# Fitting a minibinder to a Sphingomonas DUF4142 protein

How does a small protein grip a helical surface where charged and greasy side chains sit side by side? This site, on a DUF4142 domain-containing protein from Sphingomonas, mixes arginines and an aspartate with tryptophan, leucine and isoleucine. Covering the nonpolar groups is generally favorable, but pulling water away from a charge is costly unless a partner takes its place.

The target sequence shown, possibly one domain of the protein, is: MSRRETGIRTSAVFLAGAFAASGLWPLAAQQAGSRQTREFVQAAAQSDTFEELEAQTVLGQSADPQIRAFAQQMIEAHMQTTAALAAATMRAGLEPPSKAMSSDQAQWLGALQSVRGPEFDRLYVRQQVLAHRSALITEQRYASGGDQLDVKLAAASATPIIASHLQMAEQMQAKFGG

The starting minibinder is: MKFKISEGSIKLFREMREYLKEIAEKNGTDVEDTDAEFDFQEKQLNKAMKSGSDYTKQLDILEEAFDIFYEFYVKFQ

The predicted pose of the binder on its target:
Amino acid sequence: MSRRETGIRTSAVFLAGAFAASGLWPLAAQQAGSRQTREFVQAAAQSDTFEELEAQTVLGQSADPQIRAFAQQMIEAHMQTTAALAAATMRAGLEPPSKAMSSDQAQWLGALQSVRGPEFDRLYVRQQVLAHRSALITEQRYASGGDQLDVKLAAASATPIIASHLQMAEQMQAKFGG
Amino acid sequence: MKFKISEGSIKLFREMREYLKEIAEKNGTDVEDTDAEFDFQEKQLNKAMKSGSDYTKQLDILEEAFDIFYEFYVKFQ
């Protein structure tokens, strides 16, 4: 326990905030890893939230048993990746990330909620392919070049899970169109 | 269409471009043509978002970006 200061610094914070005086230097930013690490943790947490909310929408709107089974798997798997990420961030001394979706993810969810029937199933599957492609890139990059060991191992562990989900979504896309 | 891919998708484009540059640097290769393809797609996405183009059309642009990324990426596996 070397320091307990809060930090406000310009570069990362011009995306989010500012910094002023001695003693206001963020202890977490200096001791918990790089900005790249914090941004990865945030992106991974938001991805899990998005997948869970999309899957809940599916369970409320789709009658297709394969689509529903995939959604149930998404809820379970992304709860598990969320828990693994939380454990890794705790070991790394990072504050837990916000679980609120990004504005893009909210737009995707809204678009999905605006359609029904076979069009809903096709859009869900298309969104799942694109979302998992995005997640896979993010996970693979951090697993390869991340500078915080605990989080890097969590990214490496999540990568084959995300790849398996992508393969499943791509198979469904071929079947359902889109 | 009132729904659109927004600032997060532009951030994703930039993440993909950065990662391609990292891969190219590590392997001592040129990424200029691929990065230019990404730059074009980012401009197309911004144009589509600004004009309020159909959400599906915006998804098409994102799919193209992923295809460009993986075509480059697999060369170095």

Every structure and outcome here is computed, and none is measured. Each mutant is built from the best design so far, called the parent, and compared with it. The binder has 77 residues, so any residue numbered above 100 belongs to the target.

## 1. S6T+Y19F+Y55F

Binder S6 hydrogen-bonds to target S103 and D104, Y19 lies against R141, and Y55 rests on W108 and A111 while hydrogen-bonding to Q127. What happens when the serine gains a methyl group and both tyrosines lose their hydroxyls?

The mutant ranks far worse, and the parent stays. The model cannot place it reliably, so its contacts are unknown. Losing the bond to Q127 may contribute, but the three mutations cannot be separated.

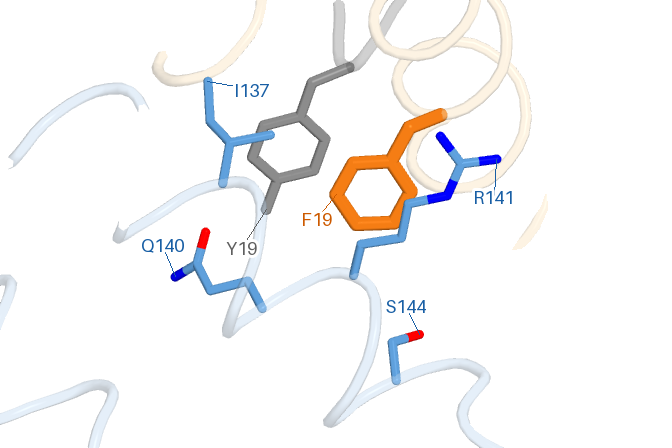
Y19F beside target I137, Q140, R141 and S144, with the old side chain gray, the new one orange and target residues blue. In every panel, a dashed line is a polar contact in that particular model; the text goes by what most predictions agree on, which may be fewer bonds.

## 2. E7K+E63D

E7 only grazes target D104, while E63 forms a salt bridge with R126 and contacts L130. How does the binder respond to reversing one charge and shortening the side chain that carries another?

It is predicted to bind much more weakly and is set aside. No dependable pose emerges. Aspartate might fall short of R126 or cover less of L130, though the new lysine could also be responsible.

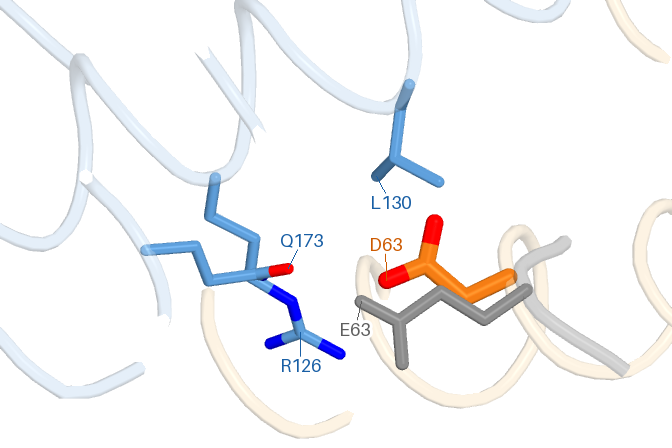
E63D near target R126, L130 and Q173, with the mutant superimposed on the parent's pose.

## 3. F3V+G8K+S9Q

F3, in the opening loop, lies over target G110, A111 and S114. At the start of helix 1, G8 brushes D104 and S9 hydrogen-bonds to it. What comes of shrinking the first and enlarging the other two?

This mutant underperforms badly in silico, leaving the parent in place. Its position on the target is uncertain. One possibility is that long side chains crowd the spot where D104 approaches the binder's backbone.

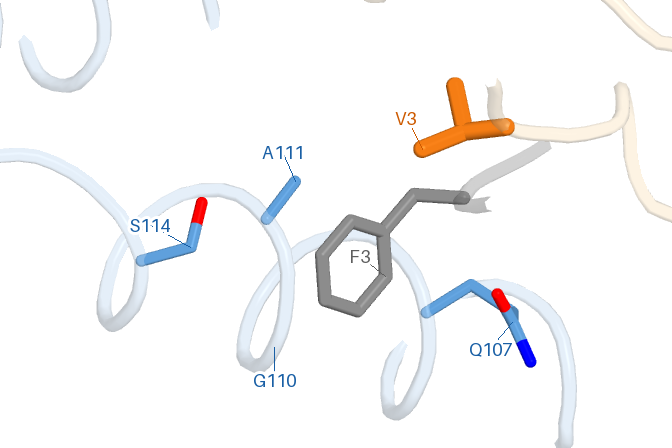
F3V near target Q107, G110, A111 and S114, overlaid on the parent's pose.

## 4. E22I

E22, in helix 1, makes a salt bridge with target R141. What does a branched hydrocarbon do in its place?

The modelled interface deteriorates sharply, and the glutamate is retained. There is no trustworthy pose to inspect, but this time the loss traces to a single mutation. Isoleucine cannot pair with arginine, which suggests that the salt bridge helps hold helix 1 on the target.

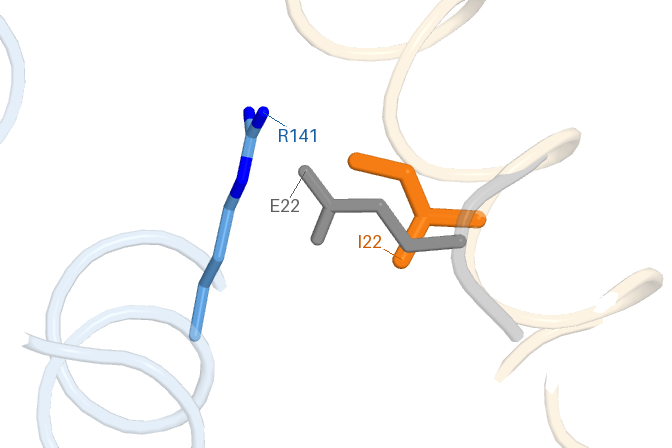
E22I beside target R141.

## 5. F3V+I5M+S6T

In the opening loop, F3 covers target G110, A111 and S114, I5 skims D104 and W108, and S6 bonds to S103 and D104. How does the loop fare with all three replaced?

The mutant ranks better and becomes the parent. V3 has no lasting contact, M5 leans on Q107, and T6 keeps a backbone hydrogen bond to D104. Elsewhere, Y55 gains contact with L123. The loop may settle more comfortably, although no single mutation can take the credit. F3V and S6T each appeared in an earlier mutant that lost heavily, so a poor combination does not condemn all its members.

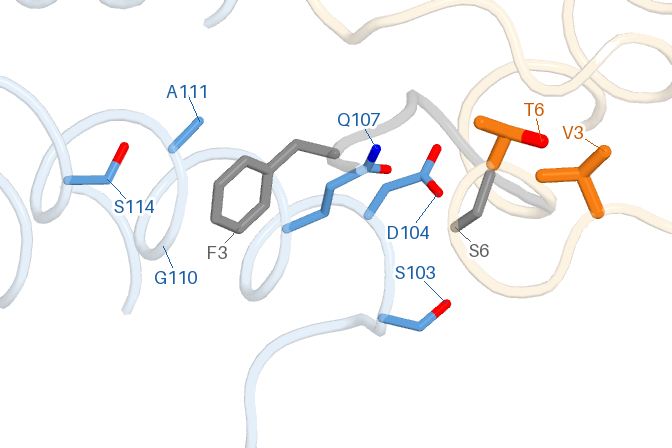
S6T and F3V near target S103, D104, Q107, G110, A111 and S114.

## 6. T56D

T56, in helix 3, makes only glancing contact with target R126. What is the effect of a negative charge here?

Tighter binding is predicted, and T56D is carried forward. D56 forms salt bridges with R122 and R126, plus a backbone hydrogen bond with R126. V3 also comes to rest on Q107 and A111. The target's E119 lies close by, but attraction to the arginines probably outweighs that repulsion.

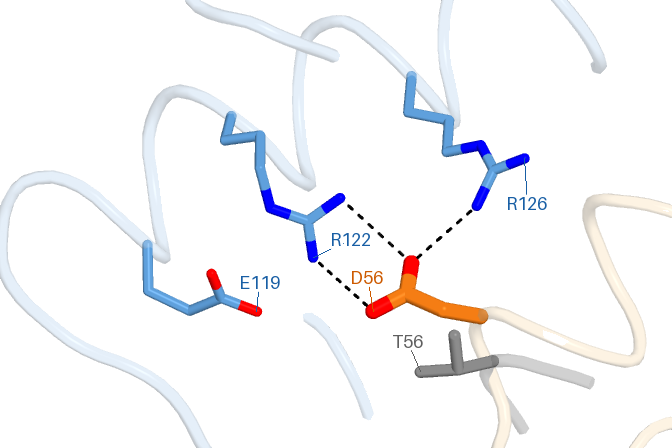
T56D among target E119, R122 and R126.

## 7. V3K+G8D

V3 now touches target Q107 and A111, and the backbone of G8 hydrogen-bonds to D104. What follows when both positions become charged?

The result ranks far below the parent and is dropped. K3 finds no stable partner. D8 makes hydrogen bonds around S102, S103 and D104, but brings its negative charge close to that of D104. Y55 also loses L123, and D56 loses R122. Repulsion plausibly cancels the benefit of the new bonds, though V3K may share the blame.

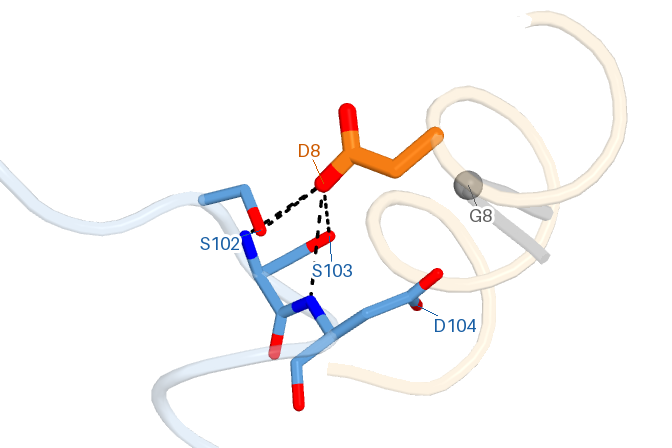
G8D beside target S102, S103 and D104.

## 8. M16H

M16, in helix 1, sits against target I137. How does a polar ring compare with this flexible, nonpolar chain?

The histidine mutant is predicted to bind far more weakly, so methionine stays. H16 still touches I137 and adds a hydrogen bond to S134, while Y70 reaches L166. However, L12 leaves S134, and the bridge from D56 to R122 disappears. A rigid, polar ring probably suits this greasy spot poorly and shifts the binder, a cost that the new bond does not repay.

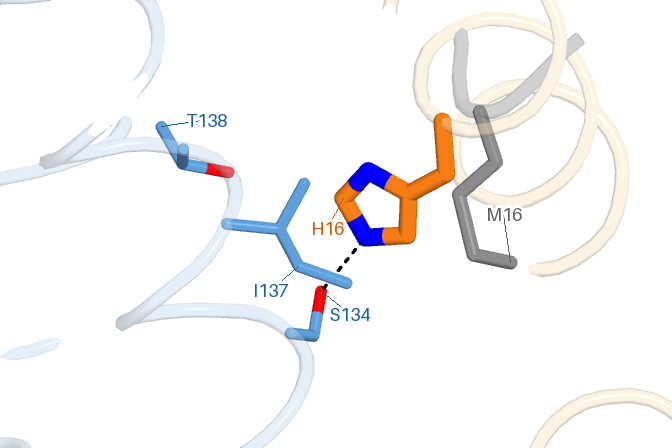
M16H near target S134, I137 and T138.

## 9. S9N+E18I+D67F

S9 hydrogen-bonds to target D104 through both side chain and backbone. E18 pairs with R141, and D67 with R133. What happens with an amide at the first position and nonpolar groups at the others?

The modelled interface deteriorates greatly, and the parent is kept. N9 retains only the backbone bond, I18 scarcely reaches R141, and F67 makes no consistent contact. D56 loses R122 as well. The likely explanation is that polar partnerships are surrendered with little packing in return.

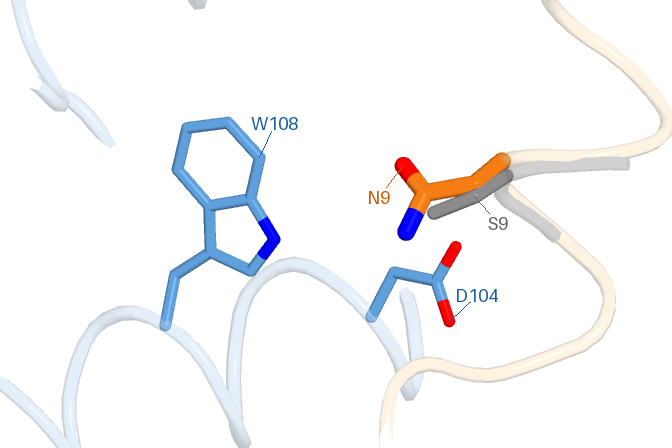
S9N near target D104 and W108.

## 10. G52P

G52 lies in the loop before helix 3 and has no regular contact with the target. Does stiffening this loop matter?

The mutant ranks about level with the parent, which remains in place. P52 also stays clear of the target. E15 gains packing against T138, while D56 moves away from E119 and loses its backbone bond to R126. These small shifts seem to leave the balance unchanged.

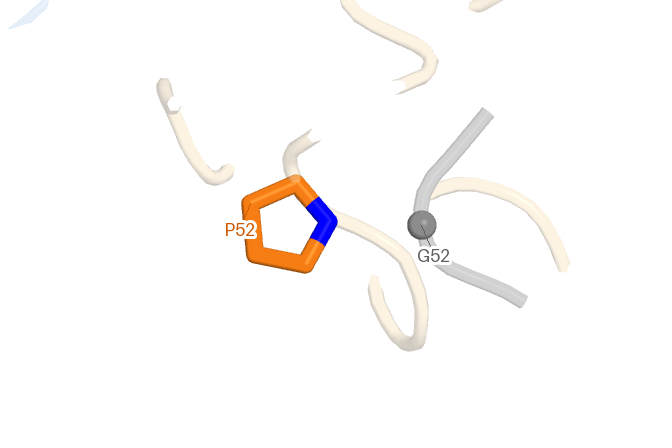
G52P, with no target residue close enough to be drawn.

## 11. Y55D+D56Q+Y70M

Y55 covers target W108, A111 and L123 and bonds to Q127. D56 pairs with R122 and R126, and Y70 touches I137. What results from moving the negative charge back one position and replacing both rings?

In silico, the mutant underperforms by a wide margin and is not kept. Its binding mode is unresolved. Plausibly, D55 puts a charge against a nonpolar patch while Q56 gives up the salt bridges. The part played by Y70M is unknown.

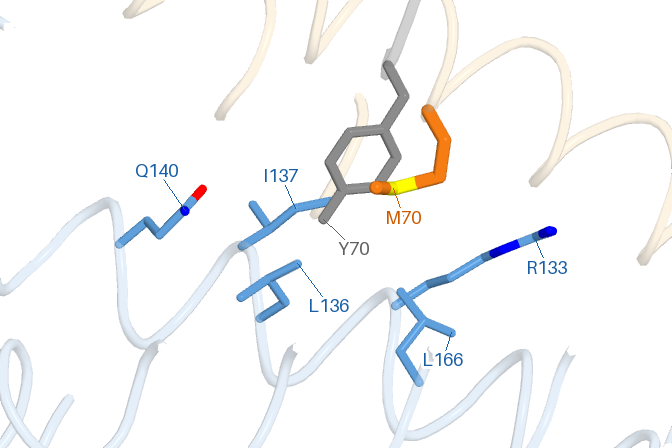
Y70M near target R133, L136, I137, Q140 and L166.

## 12. E18D+L62A+Y73R

E18 forms a salt bridge with target R141, L62 rests against W108, and Y73 contacts Q140. What do two shorter side chains and a new positive charge do?

Predicted binding is much weaker, so the parent stands. The model settles on no reliable arrangement. Alanine may leave a gap beside W108, aspartate may reach R141 less easily, and arginine may be unwelcome on this positive surface. None of these explanations is tested alone.

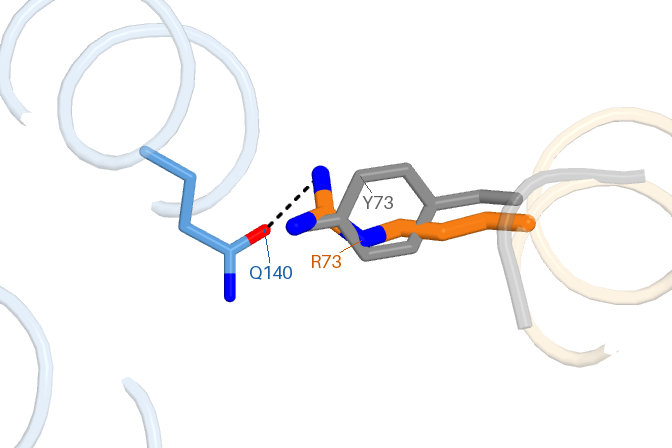
Y73R beside target Q140.

## 13. Y55I+L62I+F69Y

Along helix 3, Y55 contacts target W108, A111, L123 and Q127, L62 meets W108, and F69 meets I137. How do two isoleucines and an added hydroxyl alter the fit?

This mutant outperforms the parent in silico and replaces it. I55 keeps A111 and L123 but gives up W108 and Q127. I62 and Y69 keep their predecessors' partners. E15 gains packing on T138, while V3 loses its contacts and T6 its backbone bond to D104.

The contacts do not clearly explain the gain. They do show that the Q127 bond is dispensable in this combination, so its loss is a doubtful explanation for the first mutant's result.

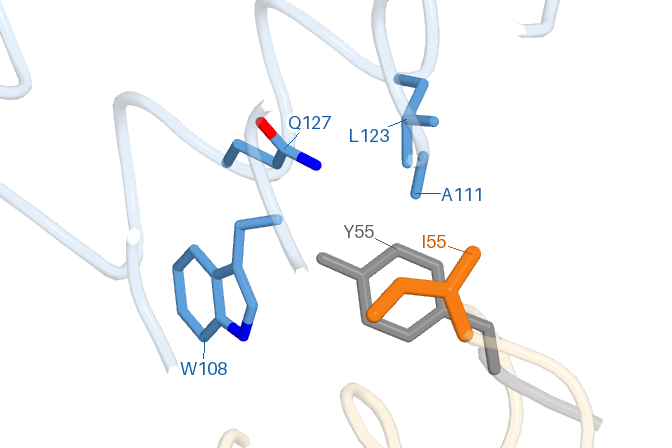
Y55I near target W108, A111, L123 and Q127.

## 14. E15Q+K50D+A65F

E15 lies against target I137 and T138 and hydrogen-bonds to the latter. K50, in helix 2, and A65, in helix 3, have no persistent target contacts. What happens when all three change?

The mutant ranks worse and is left behind. Q15 preserves the glutamate's contacts, and neither D50 nor F65 engages the target. The contacts offer no explanation, and an effect on the binder's own fold is only a guess.

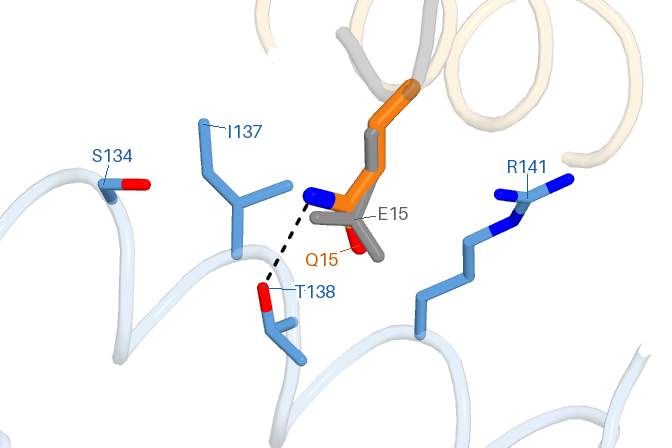
E15Q near target S134, I137, T138 and R141.

## 15. F66L+Y70D

F66 spans target L130, R133, S134 and I137, and Y70 now leans on R133. What comes of trading these rings for a leucine and an aspartate?

The modelled interface improves, making this the new parent. L66 keeps L130 and R133 and adds a backbone hydrogen bond with R133. D70 forms a salt bridge with that arginine, and D67 regains its own. Charge pairing probably contributes, perhaps with the smaller leucine making room, but neither mutation is isolated.

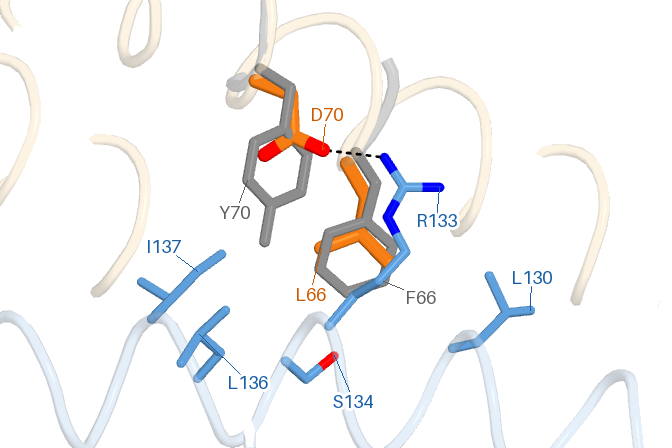
F66L and Y70D near target L130, R133, S134, L136 and I137.

## 16. E7Y+Q58N+L59V

E7 lightly touches target S103 and D104, Q58 hydrogen-bonds to Q107, and L59 nestles against W108, R126 and L130. What is the result of adding a ring and shortening the other two side chains?

The mutant is predicted to bind far more weakly, and the parent is retained. Y7 reaches W108, but V59 loses it, and N58 no longer holds Q107. S9 also loses a hydrogen bond to D104, I55 leaves A111, and D56 loses its backbone bond to R126. The shorter side chains likely loosen the fit more than the tyrosine can compensate.

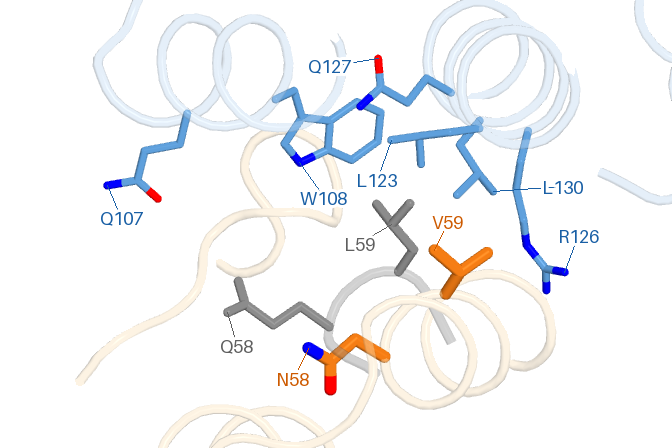
L59V and Q58N near target Q107, W108, L123, R126, Q127 and L130.

## What the target wants

The best design overall comes from mutant 15 and carries F3V+I5M+S6T+Y55I+T56D+L62I+F66L+F69Y+Y70D. It ranks far better than the start, and its interface is predicted with confidence.

Its sequence is: MKVKMTEGSIKLFREMREYLKEIAEKNGTDVEDTDAEFDFQEKQLNKAMKSGSDIDKQLDIIEEALDIYDEFYVKFQ

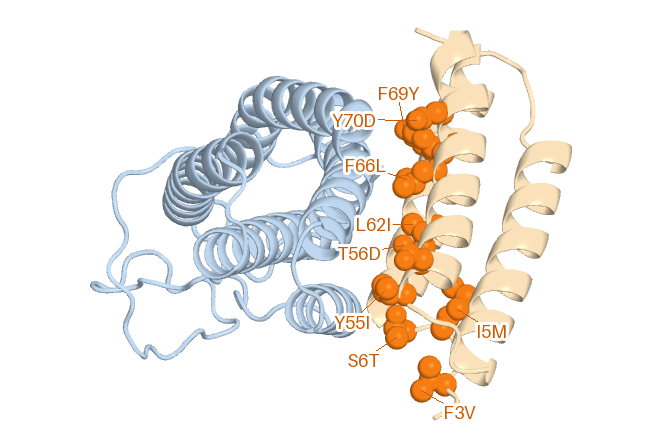
The final complex, with the target pale blue, the binder pale orange and side chains that differ from the start as orange spheres.

The predictions favor acidic side chains facing the target's arginines. Binder E18 and E22 meet R141, D56 meets R122 and R126, D60 and E63 also pair with R126, and D67 and D70 meet R133. Single mutations support this most directly at positions 22 and 56.

Between the charges, the predictions favor nonpolar packing: M16 and Y69 against target I137, I55 against A111 and L123, L59 against W108 and L130, and L66 against L130. Positions 55 and 66 do not need aromatic rings. Small residues T6, G8 and S9 supply hydrogen bonds to target D104, while E15, Q58 and Y73 bond to T138, Q107 and Q140.

The models argue against replacing the acid at 22 with a hydrocarbon or putting histidine at 16. More tentatively, because these mutations come in groups, they disfavor a charge at 8 or 55, a longer side chain at 9, and shortening at 58, 59, 62 or 63. An added hydrogen bond is favored only when the surrounding charges and packing also fit.